How does a binder hold on to a helical surface where a few greasy side chains lie among acids and bases? Covering the nonpolar ones means pushing water away from their charged neighbors, which may then need partners of their own. That was the problem posed by this site on the flagellar protein FliT from Clostridium, and the binder was a nanobody. All the structures here were modelled, and every effect on binding was a computer's judgment of the modelled interface, with nothing measured.

The target sequence was: MKLDLERDMENLRDVTCELIDKLQKNDYDALENLMDERQKLLDNLEKLHCTKERYRDAIDQFQVITFQQKLSKIMAEKKHKLREKIDDISRRKSLTKGYNKHIGASIFSKKI

The starting nanobody was: QVQLVESGGGLVQAGGSLRLSCAASERIIRFLYVGWFRQAPGKEREFVAAIDVFEEDTDYADSVKGRFTISRDNNKNTISLQMNSLKPEDTAVYYCAATPDDTDPRPPEGYGHWGQGTQVTVSS

In silico complex, binder last:
Amino acid sequence: MKLDLERDMENLRDVTCELIDKLQKNDYDALENLMDERQKLLDNLEKLHCTKERYRDAIDQFQVITFQQKLSKIMAEKKHKLREKIDDISRRKSLTKGYNKHIGASIFSKKI
Amino acid sequence: QVQLVESGGGLVQAGGSLRLSCAASERIIRFLYVGWFRQAPGKEREFVAAIDVFEEDTDYADSVKGRFTISRDNNKNTISLQMNSLKPEDTAVYYCAATPDDTDPRPPEGYGHWGQGTQVTVSS
């Protein structure tokens, strides 16, 4: 049975890869749901109290930094289309627009 | 447990074509590599082709380059092998395989998930 840290890191890797795949194919239909799911995983990981070594080992095991960097790169490339989706989401809350802010609000990310 | 099920095998004359398909019971986005292997009677299982999760890195055995094309459809959870210009030497049981690991995709030891195989027979 996987521990909470490793389970959440694996799920984070999987959701991040799903986002990359959808963006590569210009498929924005599931974008909001996948970003919300990813954010919930990041929030849960932030609440865990694990040793720095165990945390680092899990990040390495699931290549979290590598996939996060790839996601950030493809989001920058798709900037205009993502701005439209973020504008649609922000309409209700008057949020500041920022592609990297949405993805980078996490214990792993300074930016995407 | 992930299940992989191959289909599309059969008997074909030399020079013909076949398309193999592999259906997965779970989302294949979790597999950093998927691939095809084959095993002829009395021989070791050998690498045929592999493709990464983002369809950016493809690898083929020298014996099939230019004739076979691997693809994956992450939306449909399928892995495919288009086999053209088939030769009698291509006769084997073909297996699809998958791994979540970032390892060399050629050795079969790197794969933890395997189908049961589909027979391809190429007659002279």
């Amino acid at each position: 049975m996987k521990l909470d840290l490793e389970r959440d890191m694996e799920n984070l890797r999987d959701v991040t890869c799903e986002l990359i795949d959808k963006l590569q194919k210009n498929d924005y239909d599931a974008l909001e749901n996948l970003m919300d799911e990813r954010q919930k995983l990041l929030d849960n990981l932030e609440k865990l109290h694990c040793t720095k070594e165990r945390y680092r080992d899990a990040i390495d095991q699931f290549q979290v930094i590598t996939f996060q960097q790839k996601l950030s790169k493809i989001m920058a490339e798709k900037k205009h289309k993502l701005r439209e989706k973020i504008d649609d989401i922000s309409r209700r809350k008057s949020l500041t627009k920022g592609y990297n802010k949405h993805i980078g609000a996490s214990i792993f990310s300074k930016k995407i | 447990q992930v299940q992989l099920v191959e289909s599309g095998g059969g008997l074909v004359q030399a020079g013909g074509s076949l398309r193999l398909s592999c259906a997965a019971s779970e989302r294949i986005i979790r597999f950093l590599y998927v691939g095809w292997f084959r095993q002829a009677p009395g021989k070791e299982r050998e690498f045929v082709a592999a493709i990464d999760v983002f369809e950016e890195d493809t690898d083929y055995a020298d014996s099939v380059k230019g004739r076979f094309t691997i693809s994956r459809d992450n939306n449909k959870n399928t892995i495919s092998l288009q086999m053209n210009s088939l030769k009698p030497e291509d006769t084997a049981v073909y297996y699809c395989a998958a791994t979540p690991d970032d390892t060399d995709p050629r050795p079969p030891e790197g794969y933890g998930h395997w189908g049961q195989g589909t027979q391809v027979t190429v007659s002279s």

Residues were numbered straight along each chain, without an antibody numbering scheme. Every mutation was in the binder, and each mutant was built on the working design, the best one up to that point, and compared with it.

Consider first Phe54Asp, in CDR2. The phenylalanine lay against Cys17, Ile20, Phe67 and Lys70 of the target. Predicted affinity fell sharply, and the mutant could not be placed on the target with confidence. A small carboxylate was presumably a poor cover for a largely nonpolar patch, even with a lysine nearby.

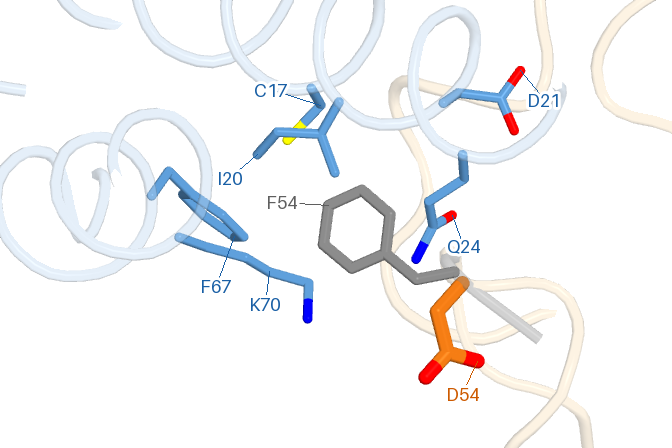
Phe54Asp laid onto the earlier pose near target Cys17, Ile20, Phe67 and Lys70, with the old side chain gray, the new one orange and target residues blue. Dashes in these pictures mark polar contacts in a single prediction; some don't hold up in repeat predictions, and the text doesn't count them.

Phe54Val put a small hydrocarbon in place of the same ring. The calculation placed it far below the working design, with no dependable pose. Valine was greasy, but probably too short to span the patch.

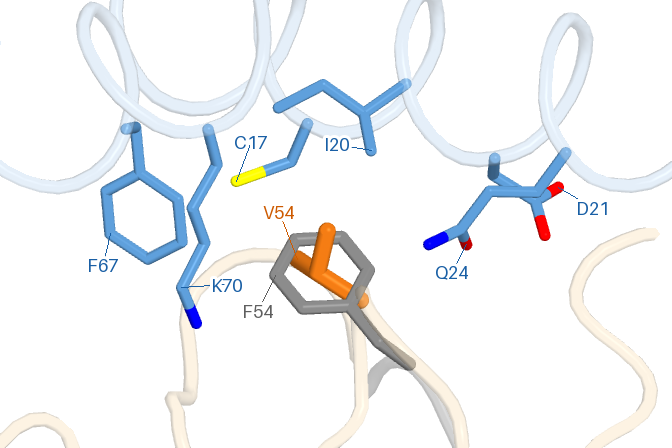
Phe54Val with target Cys17, Ile20, Phe67 and Lys70.

Phe54Ile offered that patch one more carbon than valine had. The computed verdict was severe impairment, again without a reliable pose. Hydrophobicity alone seemed insufficient, which suggested that the reach or flat face of the ring mattered. Phe54 stayed.

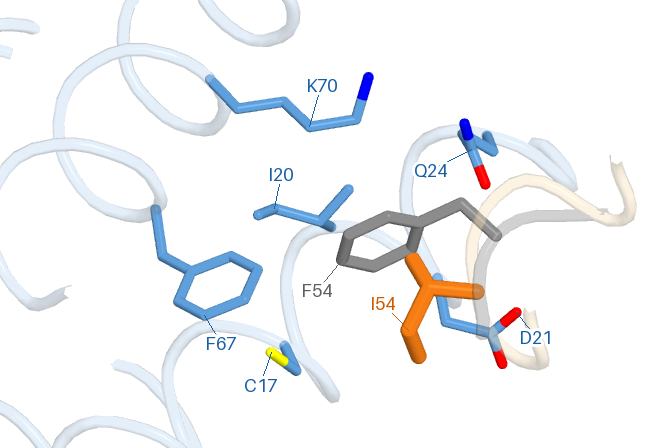
Phe54Ile laid onto the earlier pose near target Cys17, Ile20, Phe67 and Lys70.

Now take Arg30His + Pro105Val. Arg30, in CDR1, only grazed the target's Glu10, Arg13 and Asp14, and Pro105, in CDR3, had no lasting contact. Predicted affinity rose, and this mutant became the working design. His30 rested against Glu10 and Asp14 and hydrogen-bonded to Asp14, while the backbone of binder Pro100 gained a hydrogen bond to target Arg13. Val105 made no steady contact. A compact polar ring may have sat more comfortably beside Arg13 than another arginine did, but the mutations came together, so neither could be given the credit.

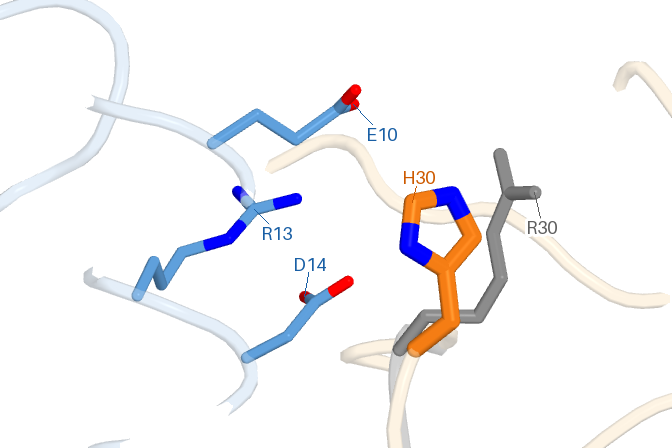
Arg30His with target Glu10, Arg13 and Asp14.

Gly110Asp changed a CDR3 residue that had no regular contact with the target. The modelling put it level with the working design, and it was not kept. The aspartate found no partner either, which probably explained the indifference, although framework Asn74 picked up packing against target Asp21.

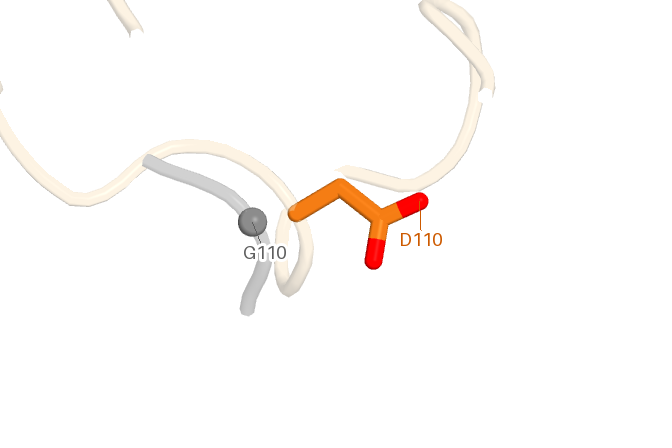
Gly110Asp, with no target residue near enough to be drawn.

Pro100Ala addressed the CDR3 residue whose backbone hydrogen-bonded to target Arg13. The predicted verdict was essentially no change, and proline stayed. Alanine made the same bond, as one might expect of an interaction that used the main chain.

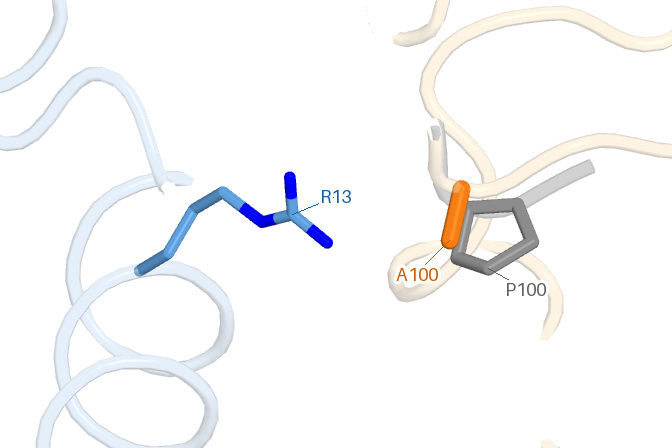
Pro100Ala with target Arg13.

What about Pro100Ile, at that same point of contact with Arg13? Modelled affinity went down. The nanobody adopted a different pose, the backbone bond was gone, and Ile100 merely brushed the target's Arg56. Since proline and alanine both fitted, the likely difficulty was isoleucine's branched bulk.

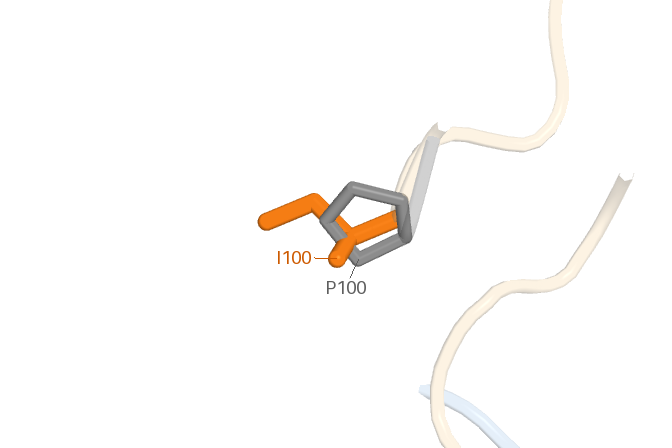
Pro100Ile, with the old binder laid onto the new pose and no target residue close enough to draw.

Glu55Trp replaced a CDR2 acid that formed a salt bridge with target Lys25 but also sat close to the like charge of Asp21. It came out far beneath the working design in the prediction, and no trustworthy pose emerged. Any relief from repulsion was perhaps outweighed by losing the ion pair and forcing a large ring among charged side chains.

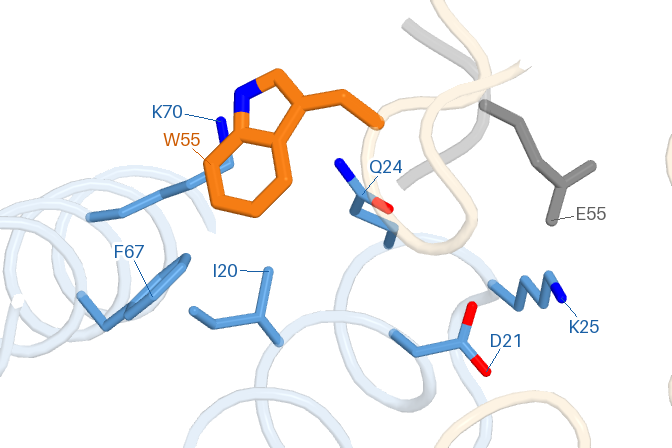
Glu55Trp laid onto the earlier pose near target Asp21, Gln24, Lys25 and Lys70.

Leu32Phe enlarged a CDR1 side chain that leaned on the target's Phe67. The computed verdict was a heavy loss, with the complex left uncertain. Pairing aromatic rings can be favorable, but there may have been no room here for anything wider and stiffer than leucine.

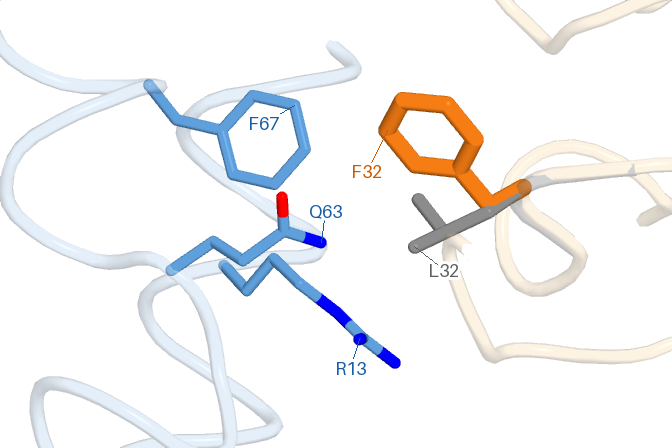
Leu32Phe laid onto the earlier pose near target Arg13, Gln63 and Phe67.

Consider Arg27Pro, also in CDR1, where the arginine made a salt bridge with target Glu18. Predicted affinity was neither raised nor lowered to any real degree, and the mutation was not adopted. Pro27 had no steady contact, and the pose shifted. His30 traded target Glu10 for Arg13, binder Asp52 paired with Lys70, and Phe54 reached Asp21. Meanwhile binder Ile29 left Glu18, and Glu55 moved away from Asp21. The gains may have offset the losses, leaving the salt bridge dispensable.

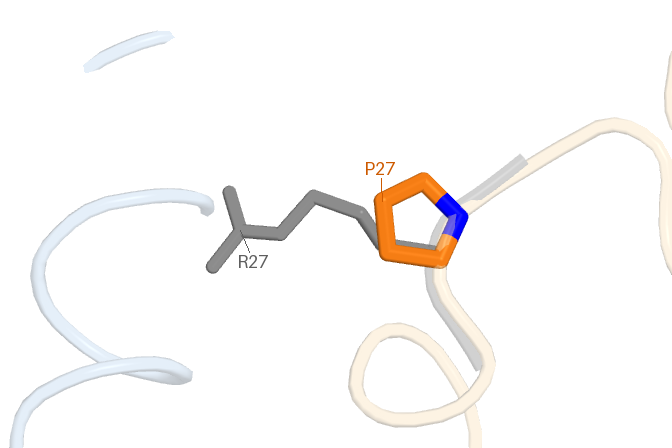
Arg27Pro, with the old binder laid onto the new pose and no target residue within drawing range.

Arg27Lys put a different base in place of the arginine paired with Glu18. The calculation placed it above the working design, which it replaced. Lys27 kept the salt bridge, and here too the pose shifted. His30 moved from target Glu10 to Arg13, and Leu32 gained packing on Thr66 and Lys70. Glu55 escaped Asp21 but gave up Lys25. Proline and lysine had both let the nanobody resettle, and lysine's advantage may have been that it did so while still holding Glu18.

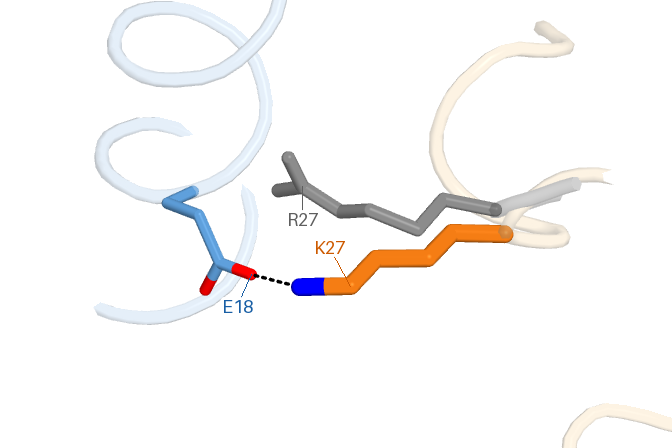
Arg27Lys with target Glu18, the old binder laid onto the new pose.

Asp52Glu lengthened a CDR2 acid that was only just touching target Lys70. The predicted verdict was improvement, and this became the working design. Glu52 formed a salt bridge with Lys70, although Leu32 lost its packing on Thr66 and Phe67. The extra methylene probably supplied the reach for a proper ion pair.

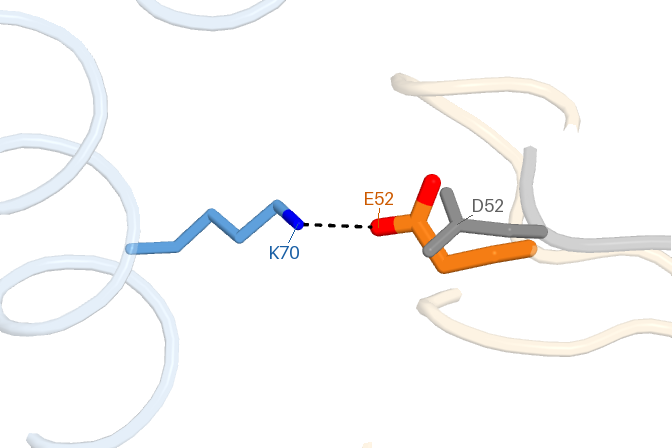
Asp52Glu with target Lys70.

Take next Pro100Ala + Asp101Ala. By this stage Pro100 lay against the target's Gln63 and Phe67, while Asp101 skimmed Gln63. Modelled affinity stayed about where it was, and the pair was not retained. Each alanine reproduced the contacts of the residue it replaced, so neither the proline ring nor the carboxylate appeared essential.

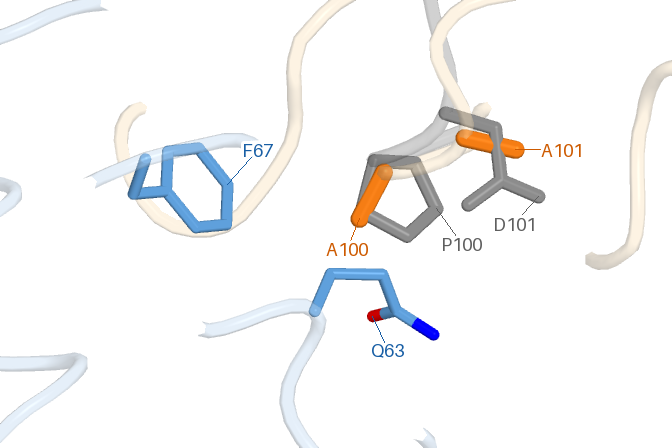
Pro100Ala + Asp101Ala with target Gln63 and Phe67.

Thr99Val exchanged a hydroxyl for a methyl group on a CDR3 residue with no sustained target contact. The prediction placed it far below the working design, without a credible pose. Contacts with the target did not explain this. The hydroxyl may have helped to hold the loop in shape.

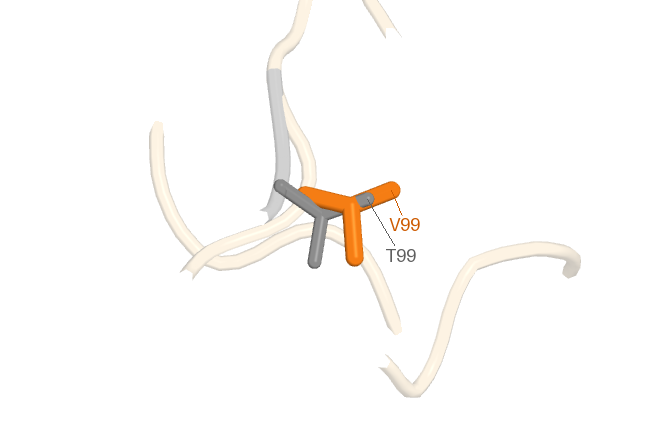
Thr99Val laid onto the earlier pose, with no target residue near enough to appear.

Asp101Ala + Gly112Asp removed the CDR3 acid at the edge of target Gln63 and added one where glycine had no steady partner. The computed verdict was little or no change, and the working design stood. Ala101 still grazed Gln63 and Asp112 engaged nothing consistently, so both positions were probably peripheral.

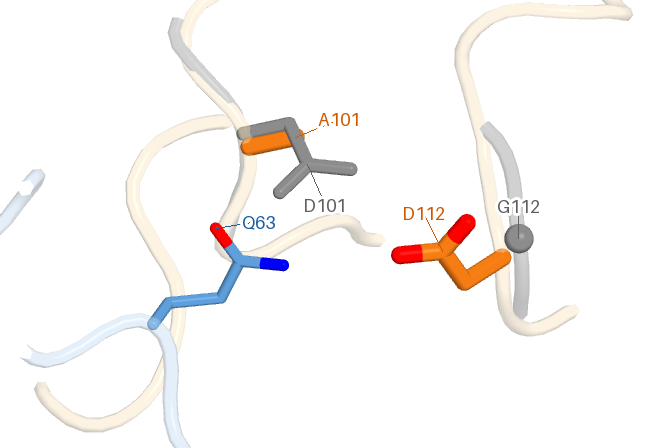
Asp101Ala + Gly112Asp with target Gln63.

Consider Ile29Gln + Phe54Leu. Ile29, in CDR1, rested on the target's Cys17, Glu18 and Asp21, and Phe54 now covered Ile20, Asp21, Phe67 and Lys70. Predicted affinity dropped steeply, and the binder had no convincing placement. Losing the ring could have been enough, given the earlier mutants at that position, but a polar glutamine might also have spoiled the packing on Cys17. This mutant could not separate the two.

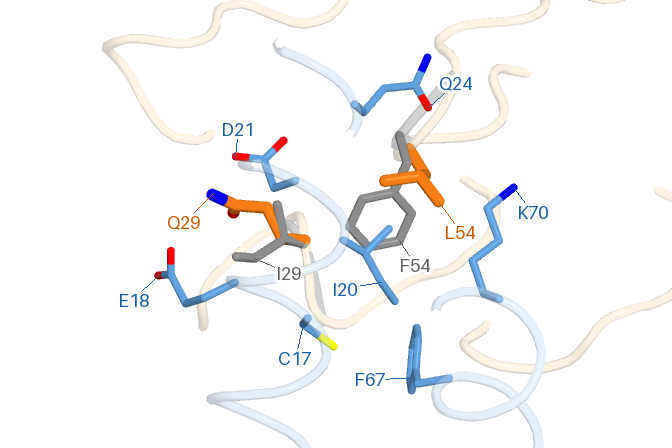
Ile29Gln + Phe54Leu laid onto the earlier pose near target Cys17, Glu18, Ile20, Asp21, Phe67 and Lys70.

The best design overall therefore carried Arg27Lys + Arg30His + Asp52Glu + Pro105Val. It was predicted to bind far better than the starting nanobody, and its interface was modelled with confidence.

Its sequence was: QVQLVESGGGLVQAGGSLRLSCAASEKIIHFLYVGWFRQAPGKEREFVAAIEVFEEDTDYADSVKGRFTISRDNNKNTISLQMNSLKPEDTAVYYCAATPDDTDVRPPEGYGHWGQGTQVTVSS

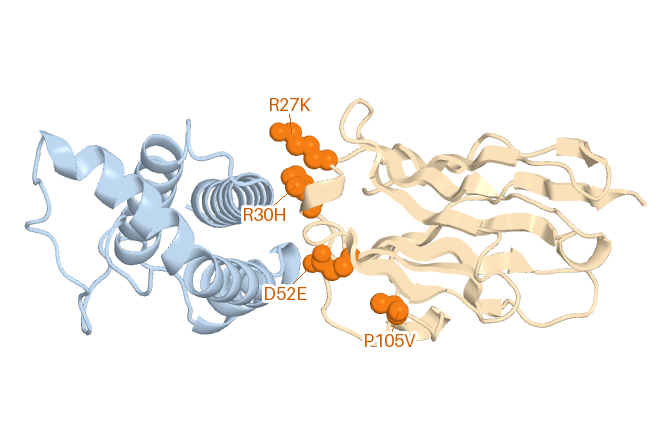
The whole final complex, with the target pale blue, the binder pale orange and the side chains that differ from the start as orange spheres.

So what did this target want? The predictions favored a closely fitted nonpolar center. Binder position 54 did best with phenylalanine, lying over the target's Ile20 and Phe67 and against Asp21 and Lys70. Leucine at 32, finally resting on Lys70, was preferred to phenylalanine. Ile29 covered Cys17, Glu18 and Asp21, though it was never changed on its own, and position 100 suited a compact proline or alanine against Gln63 and Phe67.

Around that center, the predictions favored polar side chains of the right length: lysine at 27 for the target's Glu18, and glutamate at 52 for Lys70. Binder Glu55 also ended up paired with Lys70, and framework Arg72 paired with Asp21 despite the nearby positive charge of Lys25. Histidine at 30 lay on Arg13 and hydrogen-bonded to Asp14, though its benefit was seen only together with Val105.

Acids added at binder positions 110 and 112, away from the target, brought no predicted gain. The changes that the predictions disfavored were a smaller aliphatic or acidic residue at 54, extra bulk at 32, 55 or 100, and the loss of the hydroxyl of Thr99, even though that residue had no steady contact with the target.